Optimizing a helical minibinder against the conserved domain protein from delta proteobacterium NaphS2

This site asks one small protein to satisfy several kinds of surface at once. Part of it is greasy, with aliphatic and aromatic side chains on neighboring strands and more around a helix. Beside that lie charged lysine, arginine and glutamate side chains, and loops whose backbone groups are open to hydrogen bonding. A binder has to cover the greasy parts with side chains of the right size while still giving the polar groups partners. The target is the conserved domain protein from delta proteobacterium NaphS2, and the binder is a 75-residue minibinder that meets it with two helices and the loop between them. The effects described here are what a structure prediction model expects, and real binding may differ.

Target sequence: MKDAYQALREHLDCLPAGFPATESGVEIRILKRLFTPEEATLAVHLRPKLEQVGIIAERAGMTEQEMSPLLQEMTRKGLIFSIETEQRPPVYMASQFVVGIWEYHVNDLDEEFVKDMQEYCQYWKGGF

Starting binder: HLTKKERDRVVRKNQRKIHRFRREQQRELKKAYNDMPDDPSDDDLDKLTASYYRIPRASYGDRIRYHMQILQAYQ

A model of the two together, with the target as the first chain:
């Protein structure tokens, strides 16, 4: 089994915005800052389409009762995208890195995170 | 080269622009979700997904620029 962060990197790289690997591994350092290992393992079960909890839970081999609080916490942390209303249960999808996960974390900056992002932008051919 | 005070001003300005986009996108998607039939199908949810991915070219470029201005303010 691949390392959970390597699997997550590959998963994010399949999304339209991409998330390419680097020679330095800065992209893995960024993922480790943002995701726990459990969250990284869970995130690869989300697709780039909005899905109900039951579909995601079945794909991951978990119950909805086990999965729901994990998805809620990852949403709160800005790691995945969700829509929920008072009238409708939440639906979830994988969040792209640059125009998703990074965007949700612009208020959680520190010097280390900024340095890693500055370095990463130098490797990202299509983005910056 | 910016002072700390100048950097913080640039960062906050761009943070506010990013947050405004996020709130507007959420508002639009929540309305669309509530307008769906009860017990929406996968095809209904695909319409919601399509709305999420629809970004006007100017808006997408602006969001990238806001991020770059934040990162550059720390240099």
């Amino acid at each position: 089994m691949k390392d959970a962060y390597q699997a997550l990197r590959e998963h994010l790289d399949c999304l339209p915005a991409g998330f390419p690997a680097t020679e330095s591994g800065v992209e893995i350092r960024i993922l480790k800052r943002l995701f726990t290992p459990e969250e990284a393992t869970l995130a690869v079960h989300l697709r780039p389409k909005l899905e109900q909890v039951g579909i995601i839970a079945e794909r991951a081999g978990m119950t909805e009762q086990e999965m729901s609080p994990l998805l809620q916490e990852m949403t709160r942390k800005g790691l995945i995208f969700s829509i929920e209303t008072e009238q409708r249960p939440p639906v979830y999808m994988a969040s792209q890195f640059v125009v998703g996960i990074w965007e949700y974390h612009v208020n959680d900056l520190d010097e280390e995170f900024v340095k890693d992002m500055q370095e990463y932008c130098q490797y990202w051919k299509g983005g910056f | 080269h910016l002072t700390k005070k100048e950097r913080d001003r640039v960062v906050r300005k761009n943070q506010r622009k990013i947050h405004r986009f996020r709130r507007e996108q959420q508002r639009e998607l929540k309305k669309a979700y509530n307008d769906m039939p009860d017990d929406p199908s996968d095809d209904d949810l695909d319409k919601l997904t399509a709305s999420y991915y629809r970004i006007p070219r100017a808006s997408y470029g602006d969001r990238i620029r806001y991020h770059m201005q934040i990162l550059q303010a720390y240099q």

In the starting model, the binder's first helix ran past the target's V106, Y104, F81 and I83, and the loop after it reached R88. The second helix covered K49 and L50, then V98 and V99, and finally W102 and the target helix carrying V114, M117 and Q118. Each round below edited the template, meaning the best design so far.

The first round tried L48M, on the binder's second helix. It was predicted to bind about as tightly as the template, which stayed as it was. L48 had packed against the target's L50, and M48 kept that contact while also reaching I83. Both side chains are nonpolar and similar in size, which probably explains why so little changed.

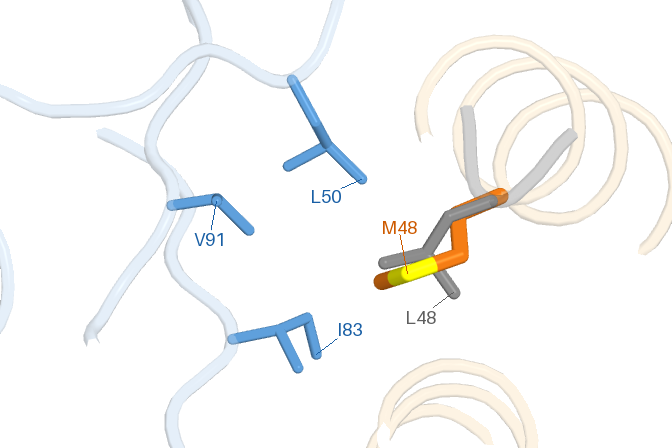
L48M, with the old side chain in gray, the new one in orange and the target's L50, I83 and V91 in blue. The close-ups each come from a single predicted structure, whose polar contacts are dashed; a bond that most other predictions lack is treated as absent in the text.

Next came L29V/K30E, neighbors on the first helix. The pair was predicted to bind more weakly, so neither edit was kept. L29 had packed on the target's F81 and I83, while the shorter V29 touched only I83. K30 had packed on T85, and E30 still did, adding I83. The smaller greasy side chain at 29 may have cost some burial, but the reversed charge at 30 came with it, and the round can't separate the two.

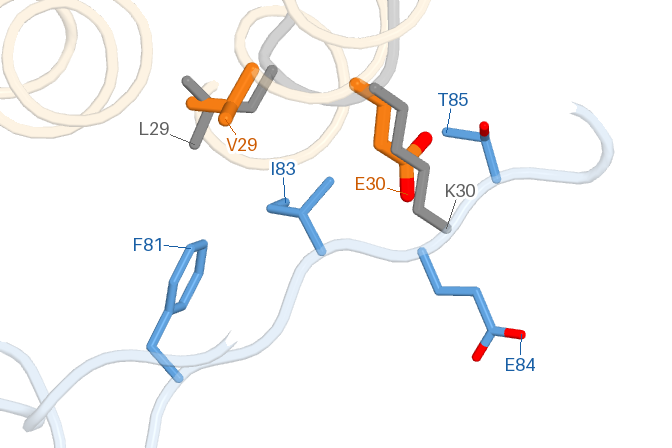
L29V and K30E beside the target's F81, I83, E84 and T85.

Another round combined Q26M on the first helix with H67S on the second. This double edit was predicted to bind more tightly, and it became the new template. Q26 had used its side chain to hydrogen-bond to the backbone of the target's S82; M26 gave that up and packed on F81 and I83 instead. H67 had packed on W102 and E103, whereas S67 hydrogen-bonded to W102 and packed on W102 and W124. A greasy side chain suits the F81 and I83 patch, and that may be part of the gain, but the two edits were never tested apart.

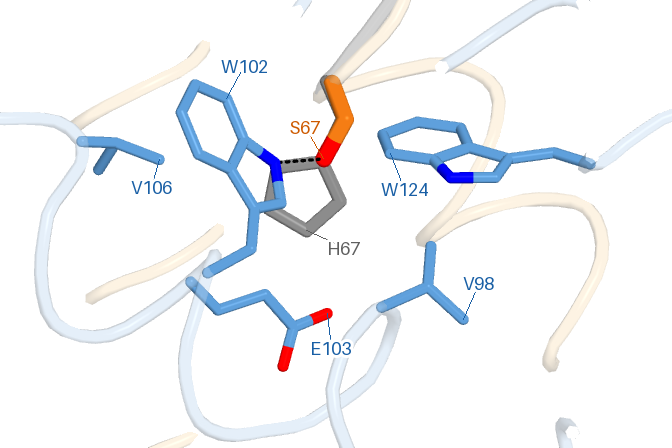
H67S beside the target's V98, W102, E103, V106 and W124.

D38A changed a loop residue close to the target's R88. The prediction showed no real difference from the template, which was carried on without the edit. D38 had made only slight contact with R88, and A38 formed a hydrogen bond to it through its own backbone. An acid near an arginine looks valuable on paper, but this one had no salt bridge to lose, which fits the flat result.

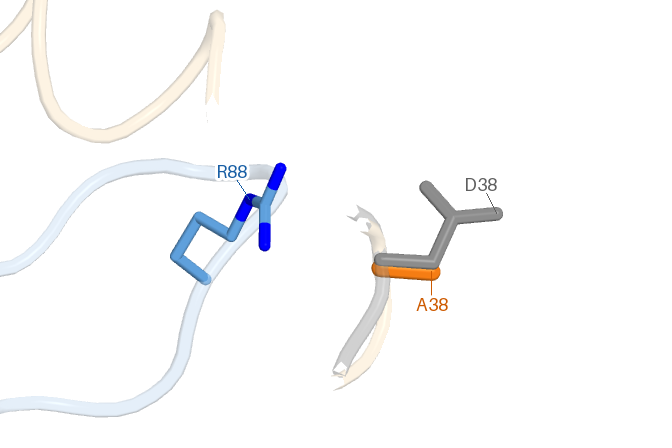
D38A beside the target's R88.

In the following round the edits were Y33D, at the end of the first helix, and P37Q, in the loop. Together they were predicted to bind much more weakly, and the template was left alone. Y33 had packed on the target's I83, R88 and V91, and its side chain had hydrogen-bonded to the backbone of P89. D33 kept the I83 contact and gained a salt bridge with R88, but lost V91 and the bond to P89. Residue 37 kept its backbone hydrogen bond to R88 with either side chain. The likeliest reason is that a small charged group can't replace the broad aromatic surface of tyrosine, though P37Q can't be fully cleared.

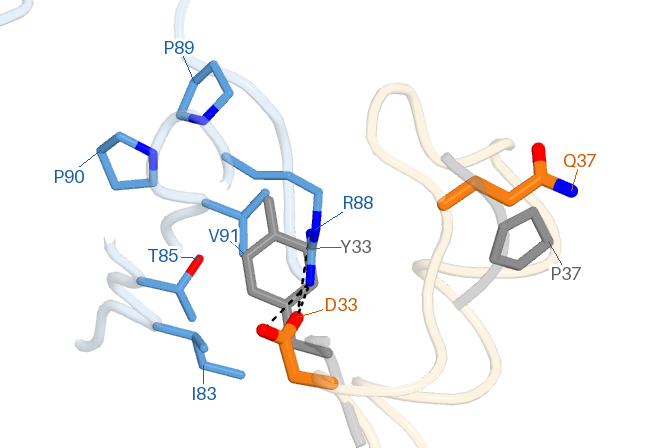
Y33D and P37Q beside the target's I83, T85, R88, P89, P90 and V91.

D38Q/I64F paired the same loop position with one in the second helix. The result was a prediction of weaker binding, and the template didn't change. Q38, like D38, made only slight contact with the target's R88. I64 had packed on V98 and W124; F64 held V98 but exchanged W124 for F128. Elsewhere, the binder's R63 lost its salt bridge with E103 and its hydrogen bond to the backbone of V99. The bulkier ring may have disturbed its surroundings, although the edits weren't tested separately.

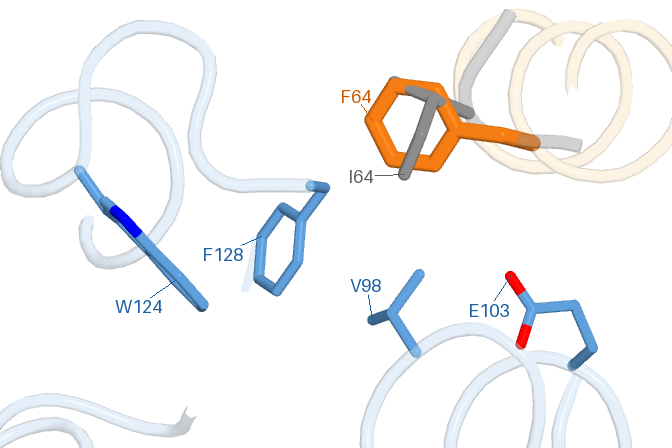
I64F beside the target's V98, E103, W124 and F128.

I18T was a single edit on the first helix. It was predicted to bind more weakly than the template and was dropped. I18 had packed on the target's E103 and V106, and T18 kept only E103. Threonine is smaller and more polar than isoleucine, so losing the greasy contact with V106 is a reasonable explanation. R63's side-chain hydrogen bond to the backbone of V99 also disappeared.

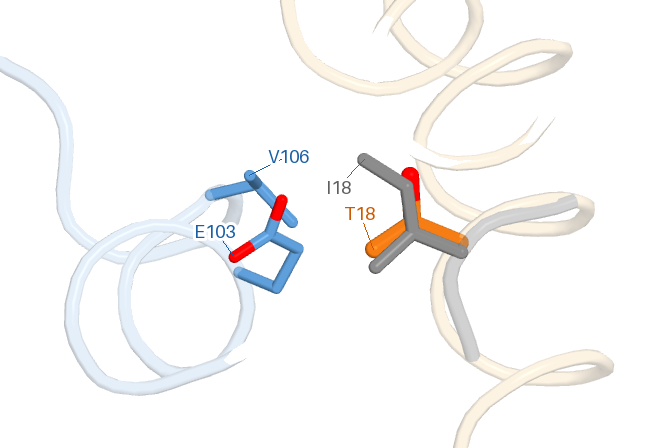
I18T beside the target's E103 and V106.

M36E/R63Y joined a loop edit to one on the second helix. The pair was predicted to bind much more weakly, and neither edit went forward. Residue 36 bonded to the target's R88 through its backbone both before and after, so that contact survived the new side chain. R63 had made a salt bridge with E103 and a hydrogen bond to the backbone of V99. Y63 packed on both residues but made neither polar contact. Tyrosine carries no positive charge to pair with E103, which probably matters here, though M36E may have contributed.

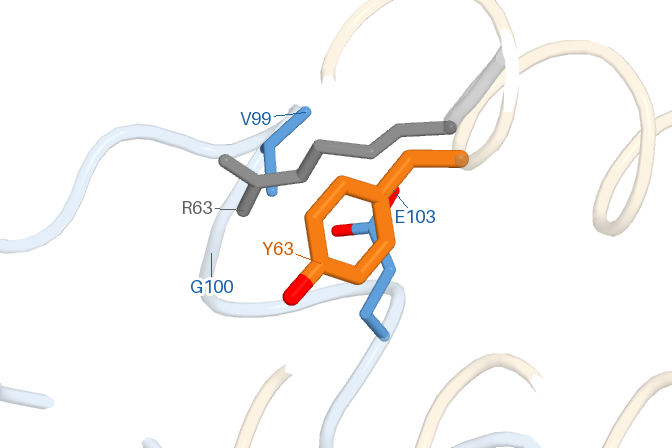
R63Y beside the target's V99, G100 and E103.

With L45F/G61N, both edits sat on the second helix. The prediction put the pair level with the template, which was retained. L45 had packed on the target's V91, and F45 kept that contact and added Q52. G61 had made no steady contact, while N61 packed on G127 and hydrogen-bonded to its backbone. The new contacts brought no predicted gain, and the contacts alone don't say why.

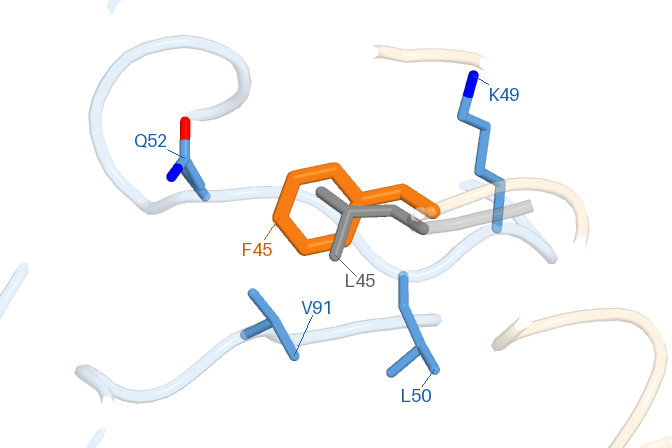
L45F beside the target's K49, L50, Q52 and V91.

K30A/L45Y returned to two positions already edited. Again there was no real predicted change, and the template stood. K30 had packed on the target's T85, while A30 made only slight contact there and with I83. Y45 kept the packing on V91 and hydrogen-bonded to Q52. The contact between K30 and T85 may therefore be worth little, unless the tyrosine made up for its loss.

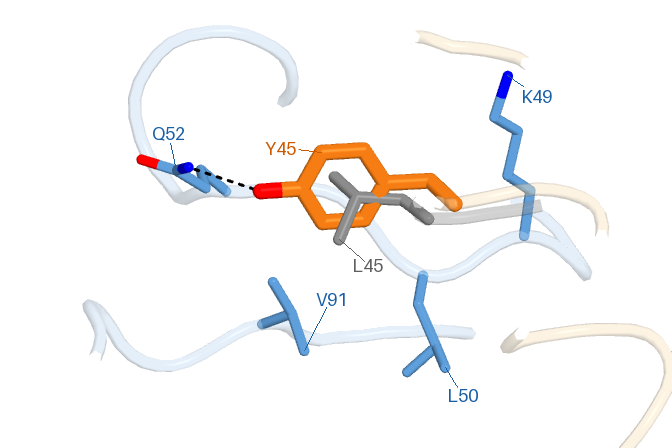
L45Y beside the target's K49, L50, Q52 and V91.

T49I was tried alone on the second helix. It was predicted to bind more weakly, so T49 remained in the template. T49 had packed on the target's K49 and used its side chain to hydrogen-bond to the backbone of L50. I49 packed on L50 and M93 instead. Isoleucine can't make a side-chain hydrogen bond, and the extra greasy contact apparently didn't repay that loss.

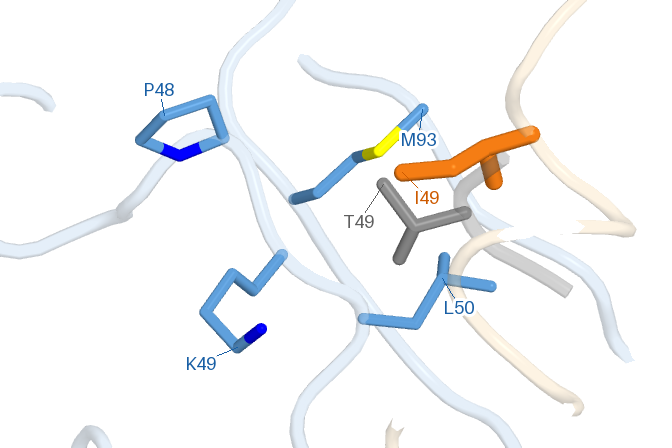
T49I beside the target's P48, K49, L50 and M93.

L71V, near the end of the second helix, was another single edit. Its predicted binding was weaker, and the template kept its leucine. L71 had packed on the target's W102, M117 and C121, and V71 kept the first two, lost C121 and touched Q118. The backbone hydrogen bond from residue 71 to Q118 was present either way. Valine is shorter than leucine, so it probably filled this greasy pocket less well.

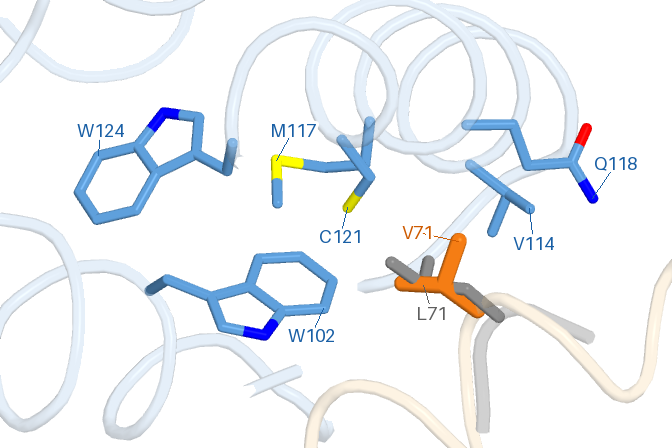
L71V beside the target's W102, V114, M117, Q118, C121 and W124.

P56V changed a second-helix residue that had no steady contact with the target. The edit was predicted to bind more tightly, and V56 joined the template. The new valine packed on the target's V99 and F128. Nearby, the binder's Y53 gained packing on P16 and P48 and a hydrogen bond to the backbone of P48, while M26 lost its contact with I83. Greasy surface placed against V99 and F128 is the simplest explanation.

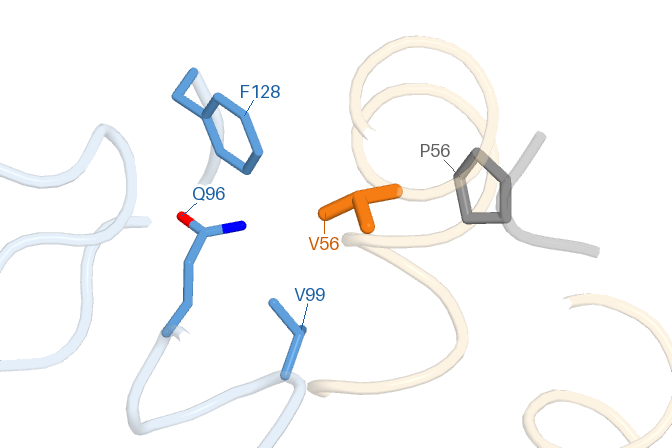
P56V beside the target's Q96, V99 and F128, with the old binder laid onto the new pose.

M26K/V56L revisited two positions that had already changed. The pair was predicted to bind about as well as the template, which was not altered. M26 had packed on the target's F81; K26 did too, and its side chain hydrogen-bonded to the backbone of S82. L56 kept V99 and F128 and added Q96. Lysine's long carbon chain can lie against a ring while its charged end finds a polar partner, which may be why it was tolerated.

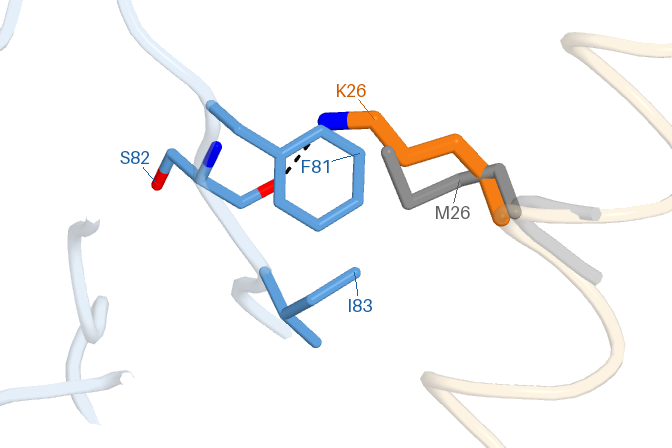
M26K beside the target's F81, S82 and I83.

R22Q was a lone edit on the first helix. It made no real difference to predicted binding and was not adopted. R22 had packed on the target's Y104, and so did Q22. With that contact intact, the arginine's charge seems to have added little here.

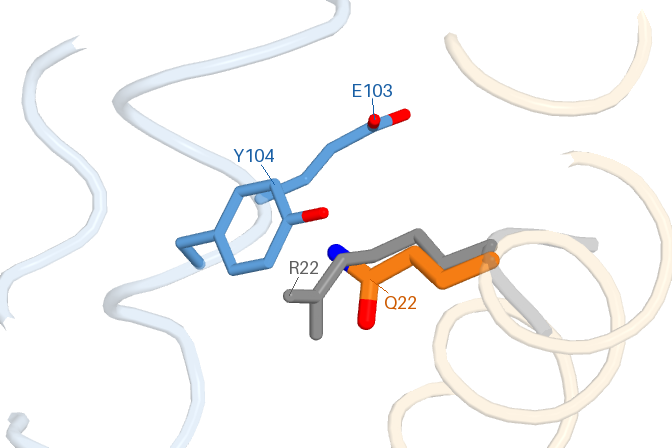
R22Q beside the target's E103 and Y104.

P40T altered the loop between the helices. Predicted binding was essentially unchanged, and P40 stayed. P40 had made only slight contact with the target's Q52 and R88, while T40 formed a hydrogen bond to R88. Other parts of the binder already bonded to that arginine, so one more bond may have been redundant.

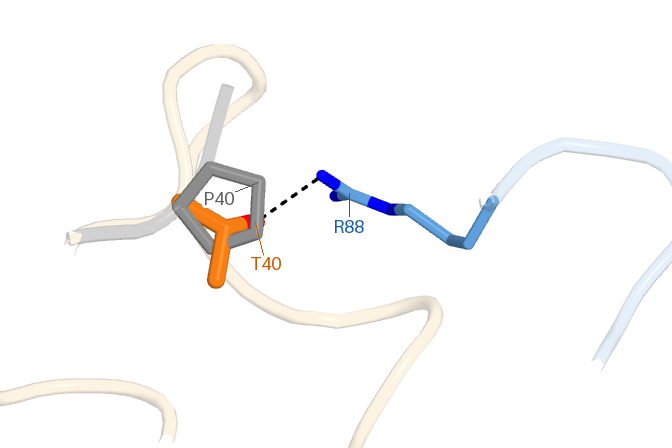
P40T beside the target's R88.

The best design overall was the template after P56V, which carries Q26M, H67S and P56V. It is predicted to bind far more tightly than the starting binder, and the model is confident in its interface.

Final binder: HLTKKERDRVVRKNQRKIHRFRREQMRELKKAYNDMPDDPSDDDLDKLTASYYRIVRASYGDRIRYSMQILQAYQ

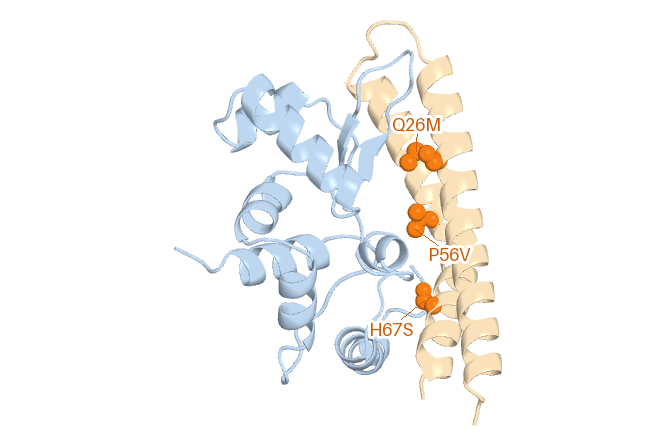
The whole final complex, with the target in pale blue, the binder in pale orange and the side chains that differ from the start as orange spheres.

For this target, the predictions favor a binder that keeps its greasy side chains at full size. I18 against the target's V106 and L71 against W102, M117 and C121 each lost predicted affinity when trimmed alone. L29 against F81 and I83 may follow the same rule, but it was tested only alongside K30E. At position 56, an aliphatic side chain that reaches V99 and F128 is favored over proline.

Some places need polar groups. T49 is favored for its hydrogen bond to the backbone of L50, and isoleucine there was predicted to be worse. R63 pairs with E103 and bonds to the backbone of V99, so its positive charge looks worth keeping. Y33 offers an aromatic face to I83, R88 and V91 and a hydrogen bond to P89, and a small acid is a poor substitute. Both of those losses were large, but each came with a second edit. Serine at 67, bonding to W102, was part of a favorable pair, as was methionine at 26. Lysine at 26 was also tolerated, so that position seems to accept either kind of side chain if it can lie along F81.

Other positions are more forgiving. Edits at 22, 38, 40, 45 and 48 could leave predicted binding unchanged, even when they added contacts. What to avoid is shortening a buried greasy residue, giving up a side-chain hydrogen bond for more grease at 49, removing the charge at 63, or forcing a large ring in at 64, where the evidence is again from a paired edit. A longer list of contacts did not reliably mean tighter predicted binding.